# A nanobody against a YCII-related protein

Our target is a YCII-related domain-containing protein from Burkholderiales.

Target sequence: MRATGPTPPEAEAITAHFGYLQRLVGMGAVLMSGRTSALDERAFGLTLLRADTEAQALALMQADPVVARGVMRGELHPFRVELWSAQSPEEEL

Starting nanobody, numbered sequentially along the chain: QVQLVESGGGLVQAGGSLRLSCAASGFTSSNYGVYWYRQAPGKEREWVAAIFIGDGATEYADSVKGRFTISRDNAKNTVYLQMNSLKPEDTAVYYCYVVRRRQYWGQGTQVTVSA

Backbone model:
Amino acid sequence: MRATGPTPPEAEAITAHFGYLQRLVGMGAVLMSGRTSALDERAFGLTLLRADTEAQALALMQADPVVARGVMRGELHPFRVELWSAQSPEEEL
Amino acid sequence: QVQLVESGGGLVQAGGSLRLSCAASGFTSSNYGVYWYRQAPGKEREWVAAIFIGDGATEYADSVKGRFTISRDNAKNTVYLQMNSLKPEDTAVYYCYVVRRRQYWGQGTQVTVSA
Repeated sequence: MRATGPTPPEAEAITAHFGYLQRLVGMGAVLMSGRTSALDERAFGLTLLRADTEAQALALMQADPVVARGVMRGELHPFRVELWSAQSPEEEL
Repeated sequence: QVQLVESGGGLVQAGGSLRLSCAASGFTSSNYGVYWYRQAPGKEREWVAAIFIGDGATEYADSVKGRFTISRDNAKNTVYLQMNSLKPEDTAVYYCYVVRRRQYWGQGTQVTVSA
């Protein structure tokens, strides 16, 4: 349950979180990241990590500022990509 | 070919200090991240600290904040984990893990903290 907008420490963590994900995308460790469009407690983020081991994936998730600072709870789920489009999500079809 | 070598582990009394090193060979500076994690006997692996070489951003697990400091020496391609105020619960094998275009990891270094 989130009452209203983030406190100043939460806002700082969210800003750092975006920077963290941008770095990992640039390094190839995050393949995609996004969030649901809901504006309430049903909202969640989804990040697809590439790592060689579960311990390394866990380290990548736990080092995310929003997880490390307790703003959000992360859940790690093993996942195999079965299909991937050749078109980027930002290209017009 | 990139190789990572952890060093600096050893036996230390509670309250003491150690500095671990993660030396990288085969790549120079650029934008990359270095993560330390550890595994104590009978426990799950636990992330400890991270540093991003490009902008110097750092993050620490709650269990080590204020006691451990991660830093870098780009001239030596080496990242350090300064561990102060060590406690017996810090006893573990410590691993470094490097993230850039490809991912690399070391074999680990033992840290033992006696009561």

Every structure and binding outcome here is predicted, and none is measured.

## CDR1, CDR2 and the target's helices

We begin with the starting nanobody as our template and mutate it with N31A and Y35R. Its N31 grazes the target's M27, while Y35 hydrogen-bonds to target Y20 and rests against A59, L60 and A63. The variant ranks lower. No reliable pose emerges, perhaps because arginine brings a charge into a largely nonpolar patch.

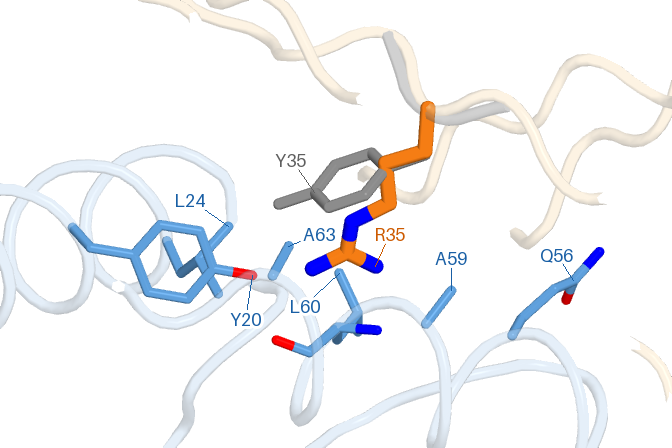
Y35R, with the old side chain gray, the new one orange, and target residues including Y20, L60 and A63 blue. These views use one predicted model apiece and draw its polar contacts as dashes; a bond that most other predictions lack is treated as absent in the text.

Next come F52L and E59D. The binder's F52 lies against target Y20, R23, L24 and M27, and E59 touches target P65 and A68 and pairs with R69. Predicted binding is weaker, with no dependable pose. Both replacements are smaller and may fall short of their partners.

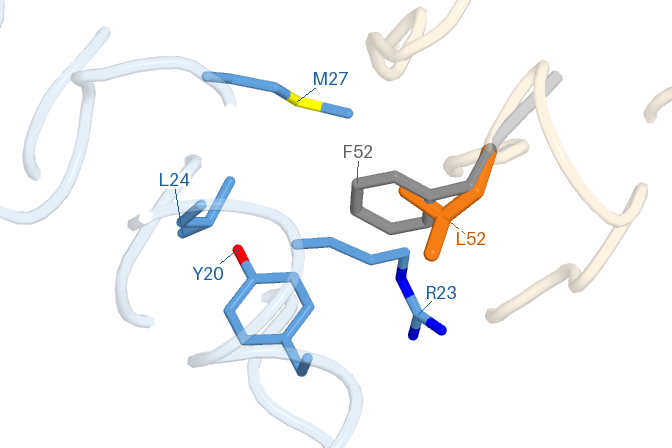
F52L beside target Y20, R23, L24 and M27.

Now take Y32F and D55E. Y32 only brushes target M27, whereas D55 forms a salt bridge with target R23. This pair ranks below the template. Both mutations are conservative, and without a trustworthy pose, contacts cannot explain the drop.

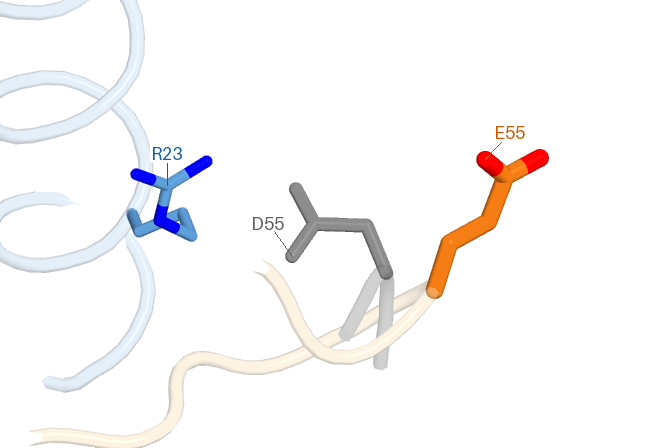
D55E beside target R23.

## CDR3 and the target's loops

In CDR3 we try R101K and Y104R. R101 lightly touches target M27 and R50, and Y104 has no consistent partner. The variant is predicted to bind more tightly and becomes the template.

K101 now lies against target R50, and its backbone hydrogen-bonds to that of M27. R104 has no lasting contact. Elsewhere, the binder's N31 and Y97 gain hydrogen bonds to the target backbone at G26 and Q56, and R102 pairs with target D52, although Y35 and E59 lose some packing. The loop may be settling better as a whole, but we cannot credit either mutation alone.

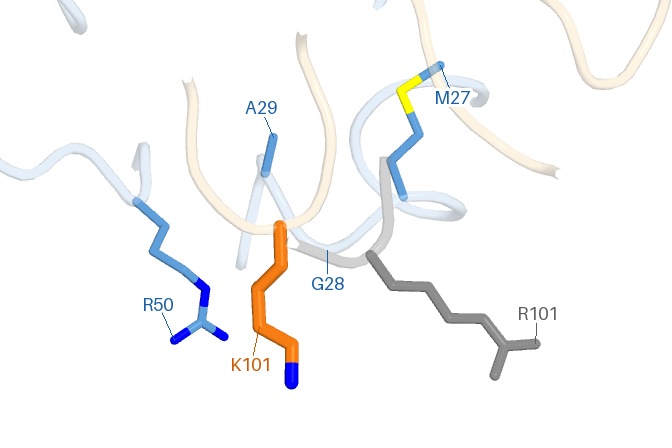
R101K among target M27, G28, A29 and R50.

## Around the target's R23 and R50

On this template we make F52Y and A57S. F52 sits against target Y20, R23 and M27, and A57 just reaches R23. The ranking falls sharply, and the pose is uncertain. Each mutation adds a hydroxyl, but we cannot tell whether one or the combination is responsible.

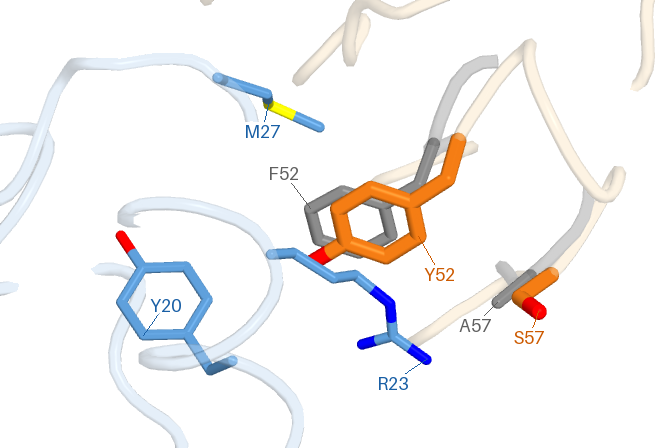
F52Y and A57S near target Y20, R23 and M27.

What about D55W with R102K? D55 pairs with target R23, while R102 pairs with target D52 and lies against the like-charged R50. This variant is predicted to bind more weakly. The nanobody docks differently, with W55 against target T15, F18, G19 and Q22, hydrogen-bonding to the last, and K102 left without a steady partner. The new contacts apparently do not make up for the lost salt bridges.

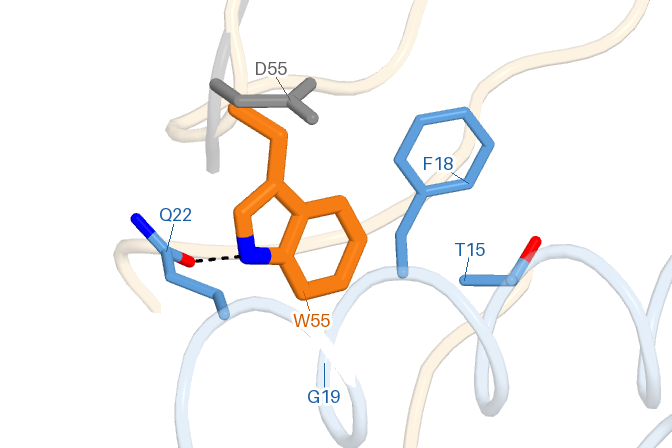
D55W with target T15, F18, G19 and Q22.

F52R and Q103R introduce arginines. One replaces the ring against target Y20, R23 and M27. The other replaces a glutamine that hydrogen-bonds to target R50 and Q56 and touches A51 and L60. The result ranks far lower, with no convincing pose. Repulsion from the target's R23 and R50 is a plausible cause.

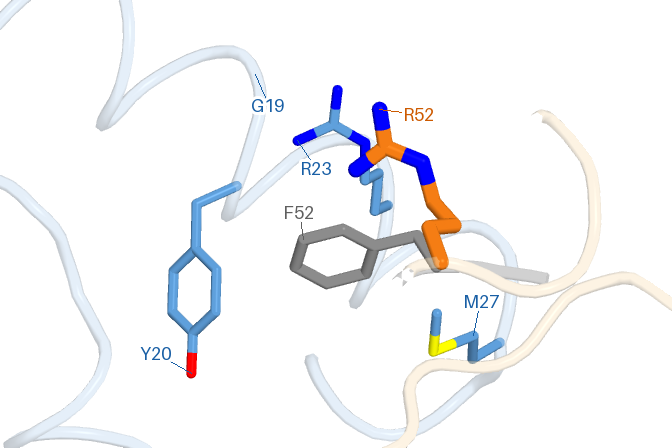
F52R near target G19, Y20, R23 and M27.

F52A removes that same ring, and R100K changes a residue that skims target M27, G28 and A29. Predicted binding is much weaker. The nanobody cannot be placed reliably, possibly because alanine leaves a gap where the ring sits in the template.

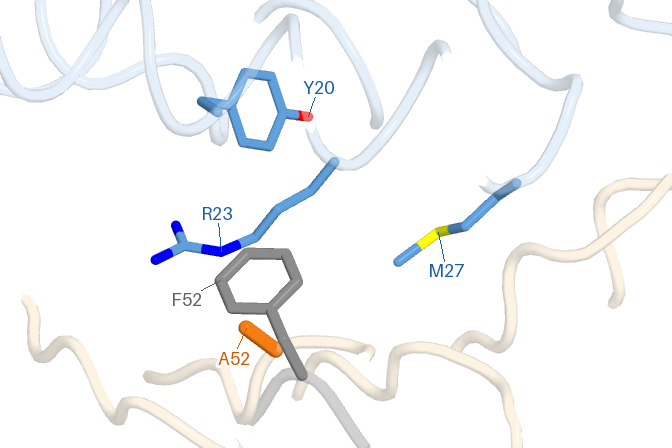
F52A facing target Y20, R23 and M27.

Now F52I puts a branched side chain in the ring's place, while R102S replaces the partner of target D52 and R50. This variant lands far below the template, without a settled pose. Being nonpolar may not suffice at position 52, though losing the salt bridge could matter as much.

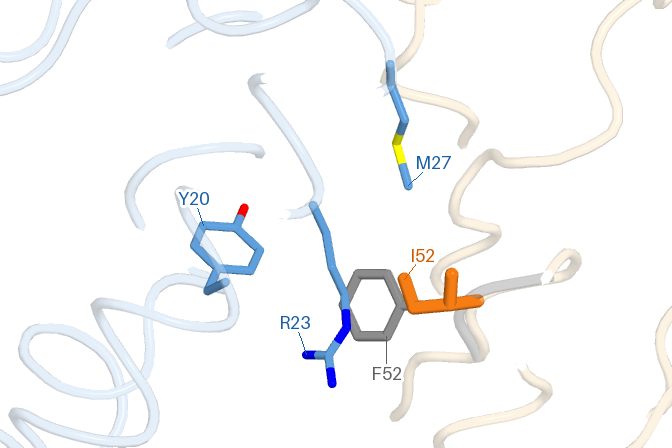
F52I alongside target Y20, R23 and M27.

Together, D55A and A57D move an aspartate from a position that pairs with target R23 to one that hardly reaches it. The variant is predicted to bind much more weakly. No clear pose results, which suggests that the placement of the charge matters.

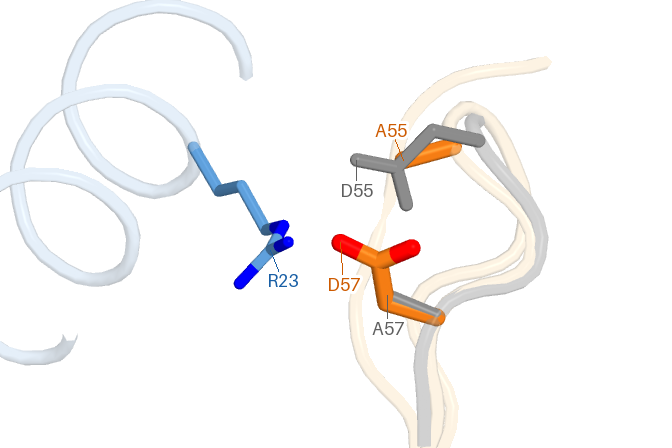
D55A and A57D around target R23.

We return to F52Y, this time with K101R. F52 contacts target Y20, R23 and M27, and K101 contacts target M27 and R50. The ranking is about the same, so the template stays.

Y52 keeps target R23 and M27 but loses Y20, and the binder's Y35 loses its hydrogen bond to Y20. R101 still touches target R50 and keeps the backbone bond to M27, so that bond does not require lysine. Tyrosine can evidently be tolerated at 52, which points to A57S, or its pairing with F52Y, in the earlier drop.

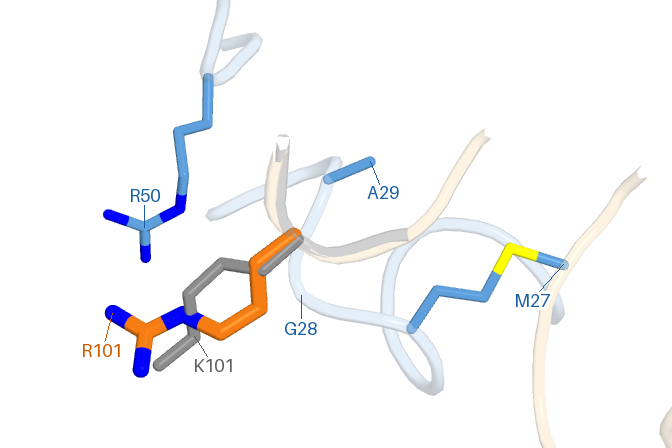
K101R among target M27, G28, A29 and R50.

## Around the target's Y20 and M27

Consider Y35A with D55Y. Y35 hydrogen-bonds to target Y20 and leans on both Y20 and A63, and D55 pairs with target R23. The variant ranks much lower and has no reliable pose. Giving up a ring and a salt bridge together probably removes too much support.

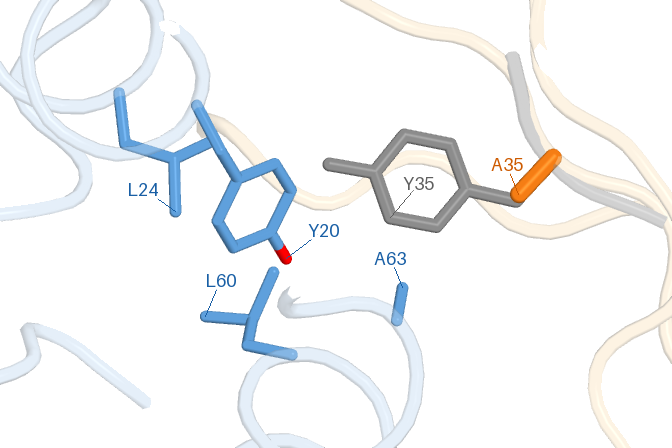
Y35A near target Y20, L24, L60 and A63.

Next are N31Y and Y35F. N31 hydrogen-bonds to the backbone of target G26, and Y35 bonds to target Y20 while touching A63. Predicted binding is much tighter, and this becomes our template.

Both hydrogen bonds are gone. Y31 lies against target G26 and M27, F35 keeps the packing with target Y20 and A63, and framework R45 gains a backbone hydrogen bond to target Q62. Aromatic packing seems to suit this surface, though we cannot divide the credit between the mutations.

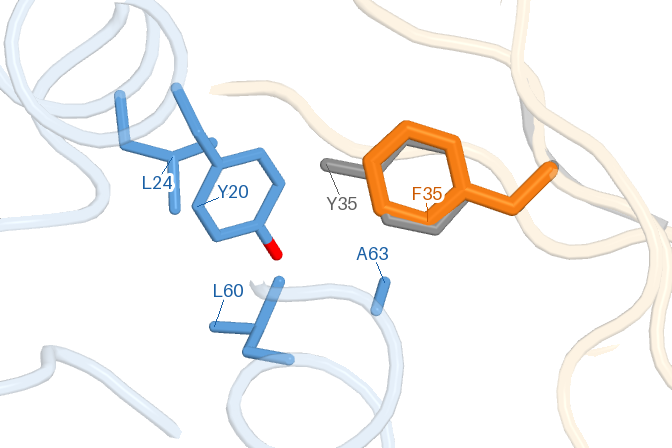
Y35F beside target Y20, L24, L60 and A63.

## Around the target's Q56, R23 and G26

Now we try A57N and Q103P. A57 grazes target R23. Q103 hydrogen-bonds to the backbone of target R50, bonds through its own backbone to Q56, and touches L60. The variant ranks lower. N57 rests on target R23, while P103 touches target A51 and keeps Q56 but loses R50 and L60. Proline lacks glutamine's reach and side-chain amide, which may explain the cost.

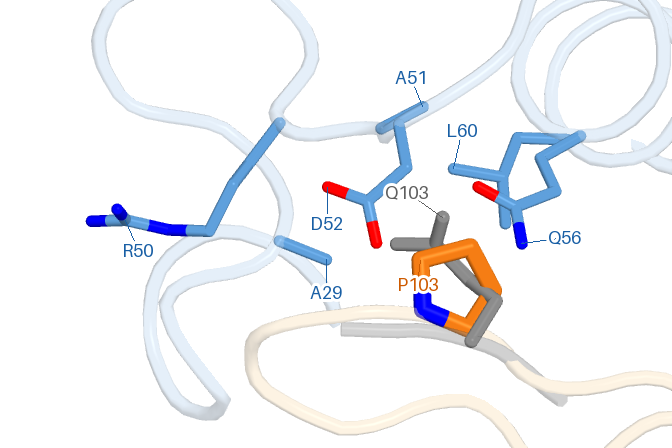
Q103P with target R50, A51, Q56 and L60.

Y31E and R104N replace the ring on target G26 and M27 and an arginine that, in this template, pairs with target D52. Predicted binding is essentially unchanged, and we keep the template. E31 only brushes target M27, N104 has no steady partner, and the binder's R45 loses its bond, while D55 gains packing against target R23. Neither Y31 nor R104 appears essential, hinting that F35 matters more in the earlier gain.

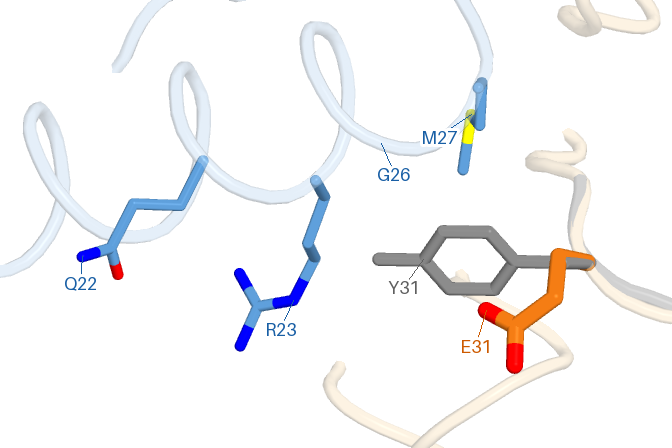
Y31E near target Q22, R23, G26 and M27.

A57D with Q103P revisits the alanine near target R23 and the glutamine against target R50, Q56 and L60. This variant ranks far lower. D57 forms a salt bridge with target R23, but P103 holds only target Q56, and framework W47 loses target Q62. Only position 57 differs from the other proline variant, so aspartate seems less suitable there than asparagine, despite the salt bridge.

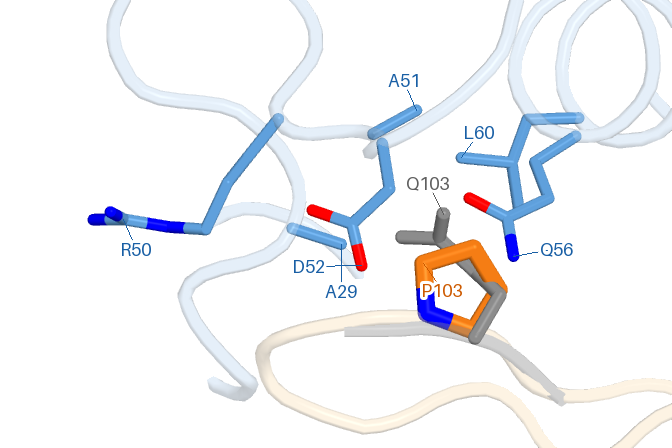
Q103P amid target R50, D52, Q56 and L60.

## The whole interface

The best design carries N31Y, Y35F, R101K and Y104R. It ranks far higher than the start, and its interface is predicted with moderate confidence.

Final sequence: QVQLVESGGGLVQAGGSLRLSCAASGFTSSYYGVFWYRQAPGKEREWVAAIFIGDGATEYADSVKGRFTISRDNAKNTVYLQMNSLKPEDTAVYYCYVVRKRQRWGQGTQVTVSA

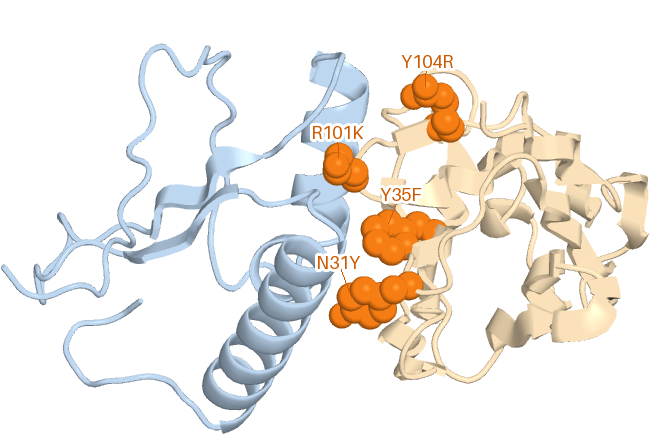
The final complex, with the target pale blue, the binder pale orange and the mutated side chains as orange spheres.

So what does this target want? The predictions favor aromatic rings at binder positions 35 and 52, against the target's Y20, M27 and A63. Phenylalanine serves at both, and tyrosine can be tolerated at 52. They also favor aspartate at 55 for target R23, alanine at 57, and glutamate at 59 for target R69.

In CDR3, the favored arrangement has a backbone bond from lysine or arginine at 101 to target M27, arginine at 102 for target D52, and glutamine at 103 for target R50 and Q56. Positions 31 and 104 look more forgiving.

The predictions argue against removing either ring, moving the aspartate to 57, or putting proline or arginine at 103. Because the mutations come in pairs, these preferences for individual positions remain inferences.